The target was a polymerase nucleotidyl transferase domain-containing protein from Campylobacterota, possibly a single domain of it, and the binder was a nanobody of 121 residues. All structures and binding effects described here were predicted by computation, and none was measured in a laboratory.

Target sequence: MKDLFLLNTLKTLKPLLQKDGFIIDGVFGSYARDENTLQSDVDILYHLDDIFYSKYVGFTGFKKLDEIKKTISDSLGKKIDLAPKNNLSKTAQKYILSEVVYV

Starting nanobody: QVQLQESGGGLVQPGGSLRLSCAASGRTFNIPMGSWFRQAPGKEREFVAVAYVEDGSTFYADSVQGRFTVSRDDAKNTVYLQMNSLKPEDTAVYYCAILLERRGGTPKMYWGQGTQVTVSA

Residues are numbered sequentially along each chain, not by an antibody scheme. The nanobody sat on a mostly helical face of the target. In CDR1, Pro32 lay against target Leu16, and Met33 against target Thr9 and Ser75. Framework Phe47 and CDR2 Val50 both met target Phe5, while framework Phe37 reached target Gly77 in a loop. Also in CDR2, Tyr52 rested on target Asn8 and Thr9, hydrogen bonding to the latter, and Phe59 covered target Leu4 and Asn8.

In CDR3, Leu99 packed against target Leu13, and Glu101 touched target Leu16 and formed a salt bridge with target Lys19. Thr106 hydrogen bonded to target Asp20 and Lys64 and leaned on target Ile68. Pro107 lay over target Leu16 and Leu17, with a backbone hydrogen bond to target Thr71, and Met109 contacted target Asp74 and Ser75.

## Trial 1: P32Y

With P32Y in CDR1, the modelled interface improved. Tyrosine lay against target Leu16 as proline had, and its broad ring may have covered that hydrophobic side chain better. The gain came even though the nanobody's Thr106 lost its hydrogen bonds to target Asp20 and Lys64, and Pro107 left target Leu17. P32Y was carried forward.

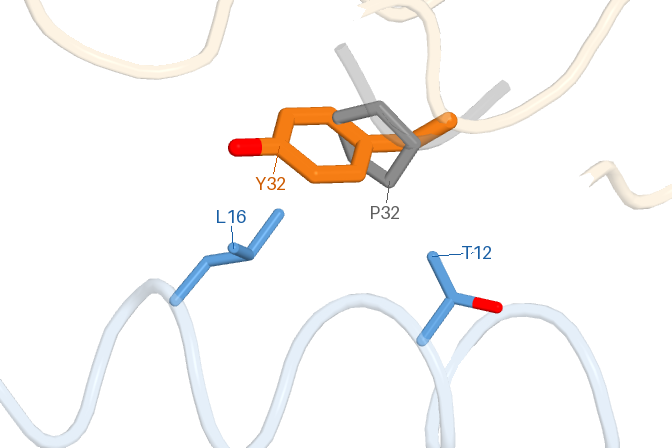
P32Y beside target Thr12 and Leu16, with the old side chain in gray, the new one in orange and target residues in blue. The close-ups each come from a single predicted structure, whose polar contacts are dashed; the description keeps to bonds found in a majority of the models.

## Trial 2: Y32S

Y32S made the modelled interface deteriorate. Serine only grazed target Thr12 and Leu16, and probably offered too little nonpolar surface to replace the ring. CDR3 regained contacts with target Leu16, Leu17 and Lys64, but these did not compensate, and Tyr32 stayed.

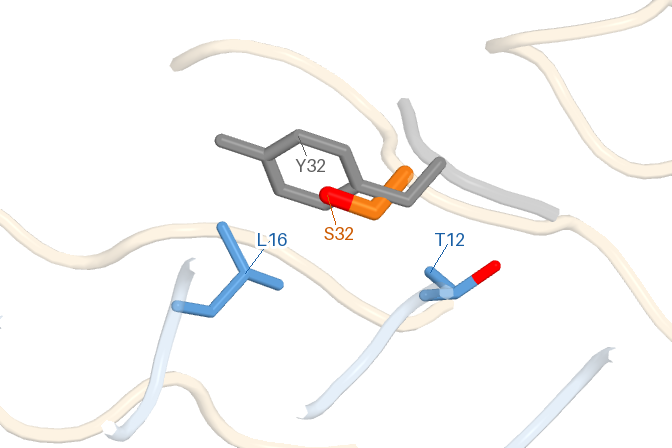
Y32S with target Thr12 and Leu16.

## Trial 3: M33I/Y52L

The modelled interface deteriorated under M33I/Y52L, in CDR1 and CDR2. Isoleucine met target Thr12 instead of Thr9 and Ser75. Leucine kept contact with target Asn8 but lost tyrosine's packing on target Thr9 and its hydrogen bonds to target Thr9 and the Phe5 backbone. The nanobody's Phe59 gained target Phe5, while Leu99 came away from target Leu13. Shorter, branched side chains may have fitted this helix less well, though neither mutation could be blamed individually. Both were dropped.

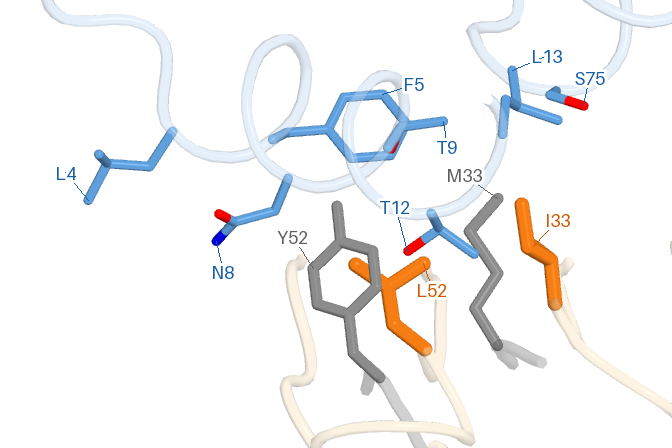
M33I/Y52L among target Phe5, Asn8, Thr9, Thr12, Leu13 and Ser75.

## Trial 4: V50N/M109Q

V50N/M109Q, in CDR2 and CDR3, brought a large deterioration in the modelled interface. Asparagine still touched target Phe5, but placed a polar amide where valine had offered hydrocarbon. Glutamine stayed on target Asp74 and hydrogen bonded to its backbone, while giving up target Ser75. Burying polar groups may have cost more than that bond returned, but the two effects could not be separated. Neither mutation was kept.

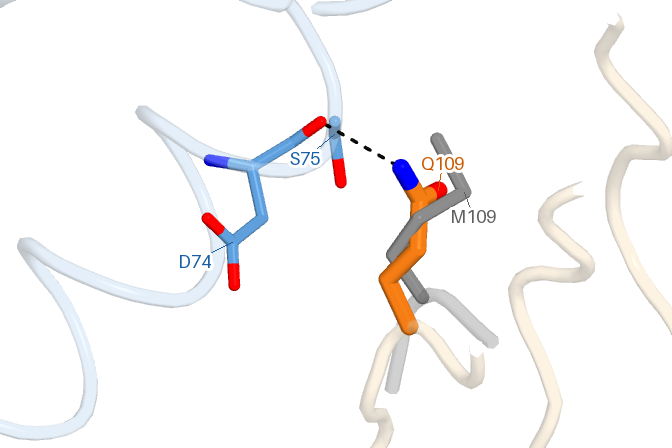
M109Q next to target Asp74 and Ser75.

## Trial 5: T106I

T106I left the modelled interface essentially unchanged. In the best design so far, this CDR3 threonine had no stable contact with the target, and isoleucine merely brushed target Asp20, Lys64 and Ile68. With little apparently lost or gained, threonine stayed.

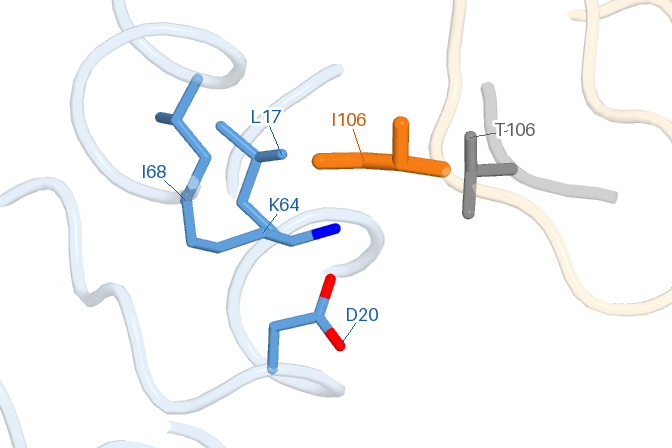
T106I near target Leu17, Asp20, Lys64 and Ile68.

## Trial 6: V50F

After V50F, the modelled interface deteriorated sharply. Valine had packed against target Phe5, whereas the variant could not be placed on the target with confidence. A second aromatic ring might seem a natural partner for Phe5, but there was probably no room for it. Val50 remained.

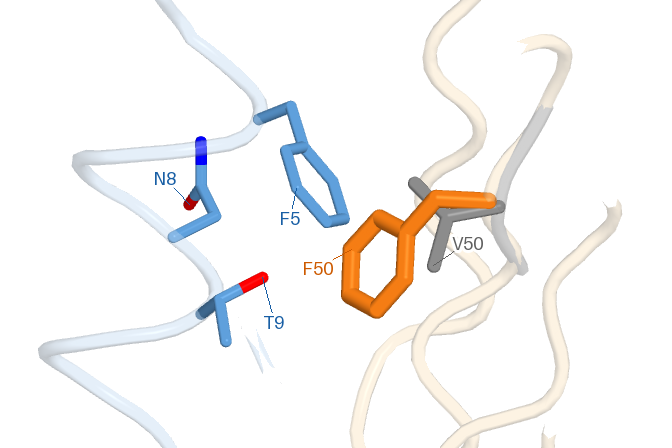
V50F laid onto the earlier design's pose, with target Phe5, Asn8 and Thr9.

## Trial 7: L99H

L99H in CDR3 also caused a large deterioration in the modelled interface. Leucine had made a hydrophobic contact with target Leu13, and with histidine no reliable binding arrangement emerged. A rigid, polar ring presumably suited that spot poorly, and Leu99 was retained.

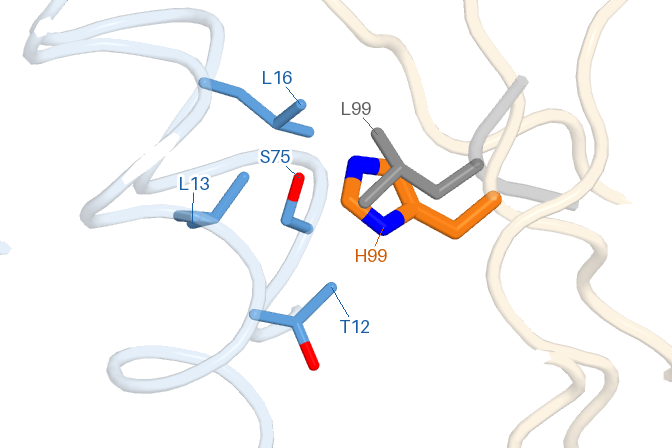
L99H with target Thr12, Leu13, Leu16 and Ser75.

## Trial 8: E101A

The modelled interface improved with E101A in CDR3. The mutation removed the salt bridge to target Lys19, and alanine made no lasting contact of its own. Further along the loop, however, Thr106 recovered its hydrogen bonds to target Asp20 and Lys64, and Pro107 returned to target Leu17. An exposed salt bridge is often worth little, and losing this one may have let the loop settle better. E101A joined P32Y.

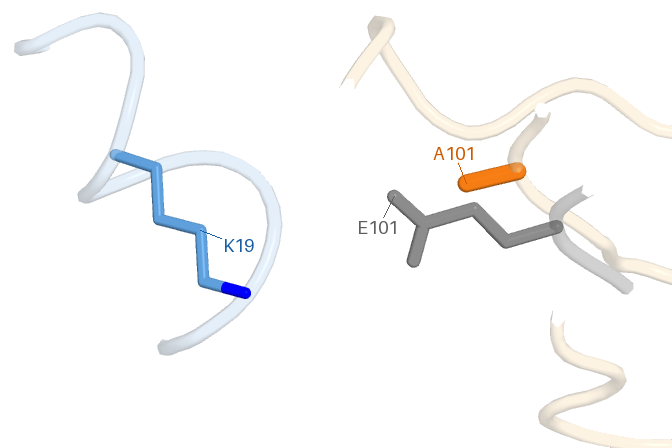
E101A and target Lys19.

## Trial 9: M33Q

M33Q made the modelled interface deteriorate badly. Methionine had reached both target Thr9 and Ser75, but the glutamine variant had no dependable placement. Because the side chains are similar in length, the likelier problem was a polar amide replacing a nonpolar thioether. Met33 stayed.

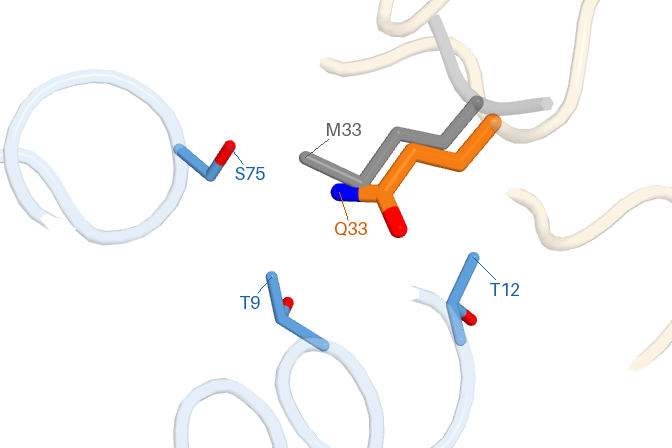
M33Q with target Thr9, Thr12 and Ser75.

## Trial 10: Y32T

Y32T made no appreciable difference to the modelled interface. Threonine only skimmed target Thr12 and Leu16, much as serine had. Meanwhile the nanobody's Ala101 moved against target Leu16, and Thr106 gained target Ile68 while losing its bond to target Asp20. Threonine's extra methyl group or the presence of Ala101 might explain why it fared better than serine. The ring was evidently dispensable here, but Tyr32 was kept.

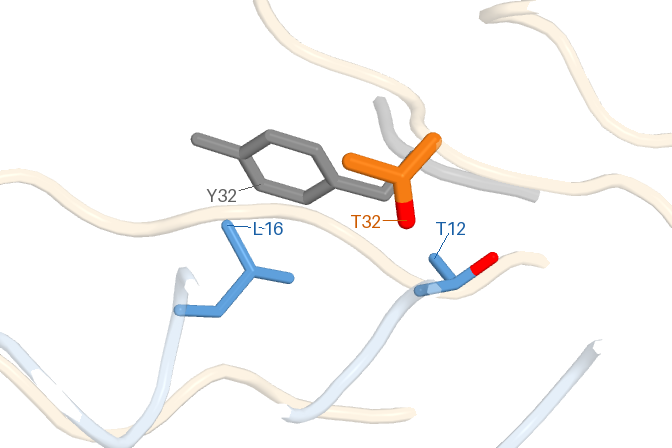
Y32T beside target Thr12 and Leu16.

## Trial 11: Y52M

The modelled interface held level with Y52M. Methionine gave up tyrosine's hydrogen bonds to target Thr9 and the Phe5 backbone, but packed along target Phe5, Asn8 and Thr9. This suggested that covering the helix could substitute for hydrogen bonding to it, and the leucine tried earlier had covered less. Tyr52 remained.

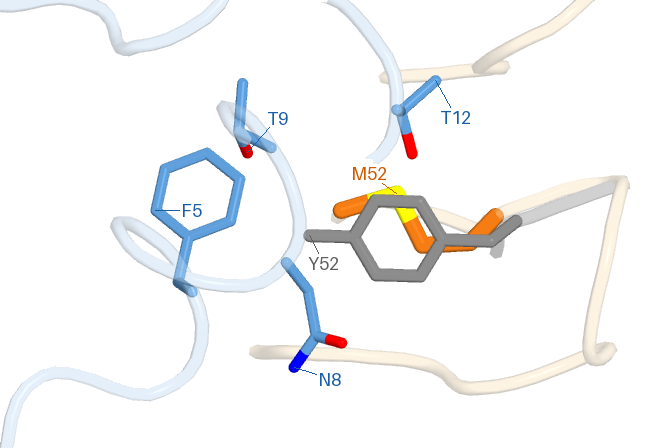
Y52M against target Phe5, Asn8, Thr9 and Thr12.

## Trial 12: F29S

With F29S in CDR1, the modelled interface deteriorated. Neither residue made a persistent contact with the target, so the contacts did not explain the result. Phenylalanine may have supported the loop from within, and it was retained.

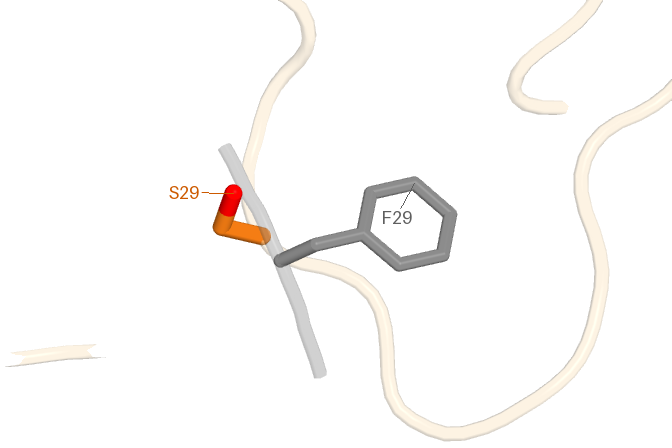
F29S, with no target residue close enough to be drawn.

## Trial 13: V50I

V50I produced a steep deterioration in the modelled interface. Isoleucine still packed against target Phe5, and the nanobody's Met33 even gained target Thr12, so the contacts alone did not account for it. Taken with V50F, the result suggested a space too tight for even one more carbon. Valine stayed.

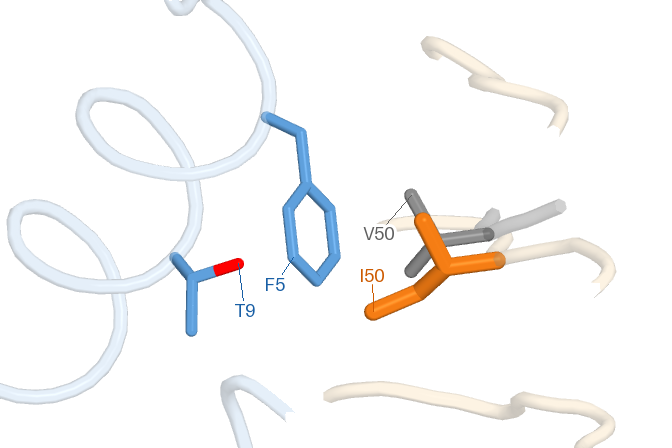
V50I with target Phe5 and Thr9.

## Trial 14: G34M

G34M in CDR1 improved the modelled interface. Neither glycine nor methionine was in regular contact with the target, so any benefit was presumably indirect. Methionine may have filled space within the nanobody or steadied the backbone beside Met33. G34M was carried forward with P32Y and E101A.

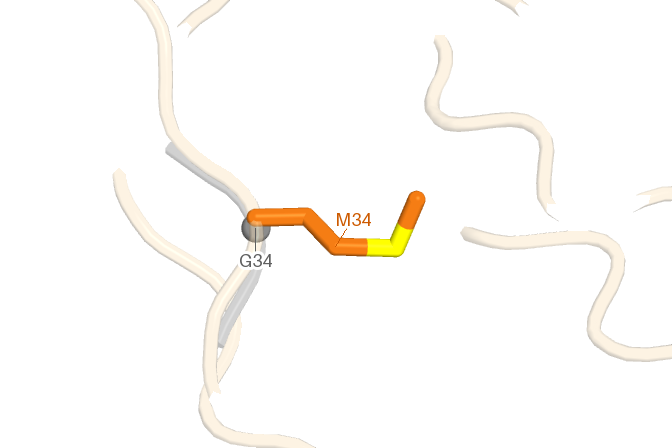
G34M, with no target residue near enough to be shown.

## Trial 15: L99Y

The modelled interface deteriorated severely with L99Y. In place of leucine's packing against target Leu13, there was no trustworthy position for the nanobody at all. Tyrosine and histidine both put a flat ring with a polar group at this spot, which appeared to prefer a compact aliphatic side chain. Leu99 stayed.

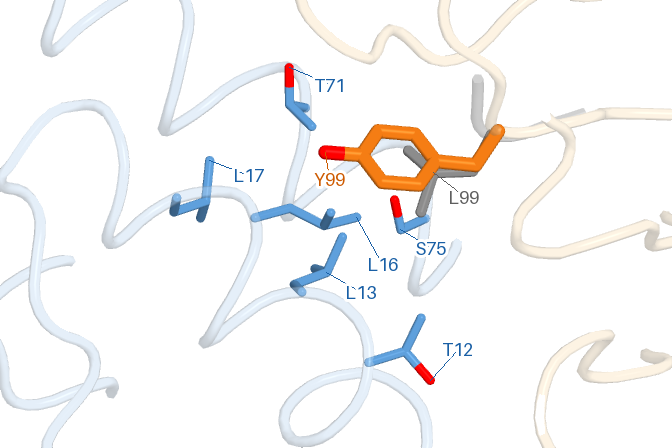
L99Y among target Thr12, Leu13, Leu16, Leu17, Thr71 and Ser75.

## Trial 16: F59D/R103P

F59D/R103P, in CDR2 and CDR3, improved the modelled interface. Phenylalanine had rested on target Leu4 and Asn8, whereas aspartate touched target Phe5 and hydrogen bonded to the amide-bearing Asn8. Position 103 had no consistent target contact before or after, although proline may have stiffened CDR3. The nanobody's Met33 traded target Ser75 for Thr12, and Tyr52 lost its bonds to the target backbone at Phe5 and Thr9. Neither mutation could be credited alone, and both were kept.

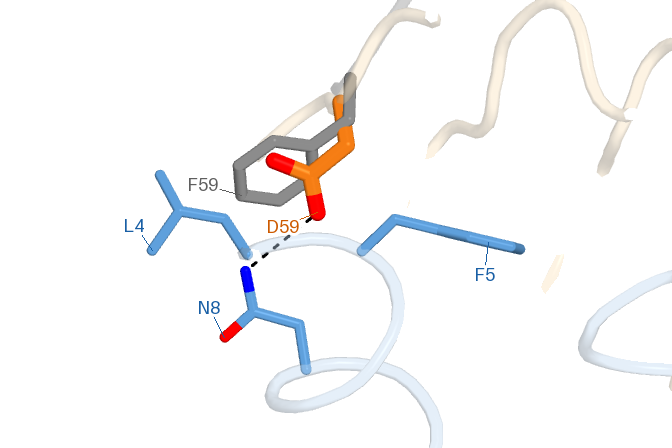
F59D with target Leu4, Phe5 and Asn8.

## Trial 17: D59A

D59A left the modelled interface about where it was. Alanine kept the contact with target Phe5 but could not hydrogen bond to target Asn8. The nanobody's Tyr52 regained packing on target Thr9 and bonds to Thr9 and the Phe5 backbone, perhaps in compensation. Aspartate's bond therefore looked nonessential, and the previous gain may have come from removing phenylalanine or from Pro103. Asp59 remained.

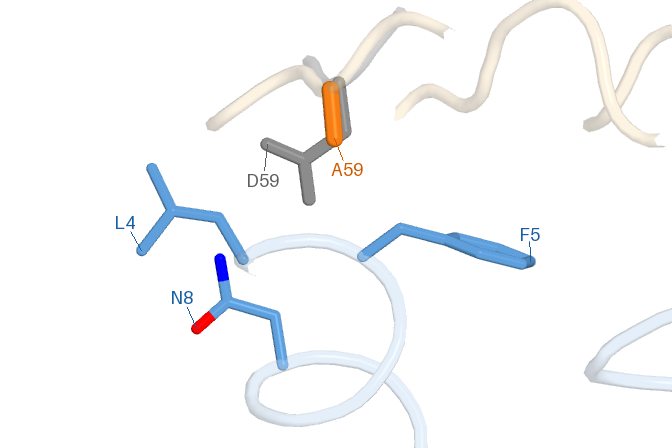
D59A beside target Leu4, Phe5 and Asn8.

## Trial 18: T106I

T106I, now applied to the updated best design so far, again neither improved nor worsened the modelled interface noticeably. This time threonine had hydrogen bonds to target Asp20 and Lys64 to lose, and isoleucine replaced them with packing against target Leu17, Glu67 and Ile68. This patch of mixed charged and hydrophobic residues seemed to accept either chemistry. Thr106 stayed.

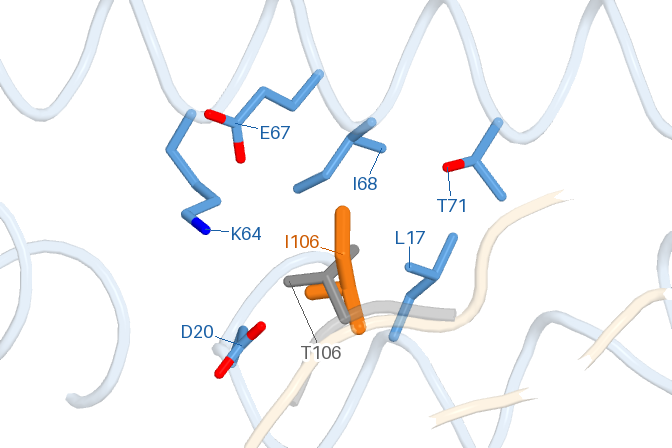
T106I among target Leu17, Asp20, Lys64, Glu67, Ile68 and Thr71.

## Trial 19: Y32L/V50Y

Under Y32L/V50Y, the modelled interface deteriorated greatly. Tyr32 had lain against target Leu16 and Val50 against target Phe5, but the variant yielded no credible arrangement. V50Y was the likelier cause, since phenylalanine and isoleucine there had each been very damaging alone, though Y32L was not tested separately. Both were dropped.

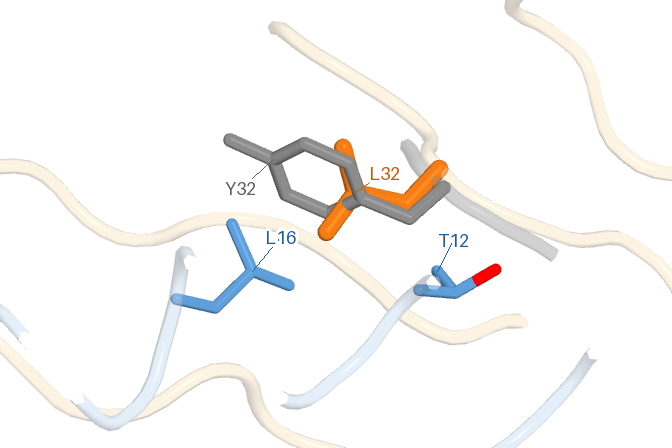
Y32L laid onto the earlier design's pose, with target Thr12 and Leu16.

## The final design and the target's preferences

The best design overall came from trial 16 and carried P32Y/G34M/F59D/E101A/R103P. Its modelled interface was confidently predicted and greatly improved over the start.

Final nanobody: QVQLQESGGGLVQPGGSLRLSCAASGRTFNIYMMSWFRQAPGKEREFVAVAYVEDGSTDYADSVQGRFTVSRDDAKNTVYLQMNSLKPEDTAVYYCAILLARPGGTPKMYWGQGTQVTVSA

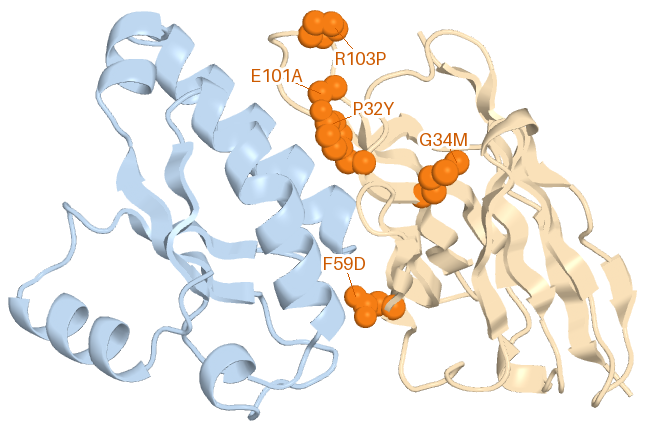
The whole final complex, with the target in pale blue, the nanobody in pale orange and side chains that differ from the start as orange spheres.

The predictions favored closely fitted nonpolar side chains along the target helix bearing Phe5, Thr9, Thr12, Leu13 and Leu16. The most sensitive nanobody positions were Val50, beside Phe47 on target Phe5; Leu99, on target Leu13; and Met33, on target Thr9 and Thr12. They called for a small aliphatic residue at 50, leucine at 99 and a flexible nonpolar chain at 33. Anything larger than valine at 50, polar rings at 99 and an amide at 33 were strongly disfavored.

Other positions allowed more choice. Over target Leu16, tyrosine at 32 did better than proline or serine, although threonine matched it in a later design. Tyrosine or methionine served at 52, aspartate or alanine at 59, and threonine or isoleucine at 106. Pro107 held target Leu16, Leu17 and Thr71, while Met109, Trp111 and Phe37 covered the target from Asp74 to Gly77, but none of these was varied alone.

No individual side-chain hydrogen bond that was tested appeared essential, and alanine at 101 was preferred to a salt bridge with target Lys19. Away from the contact surface, the predictions favored keeping Phe29 and placing methionine at 34, with Pro103 supported only as part of a pair.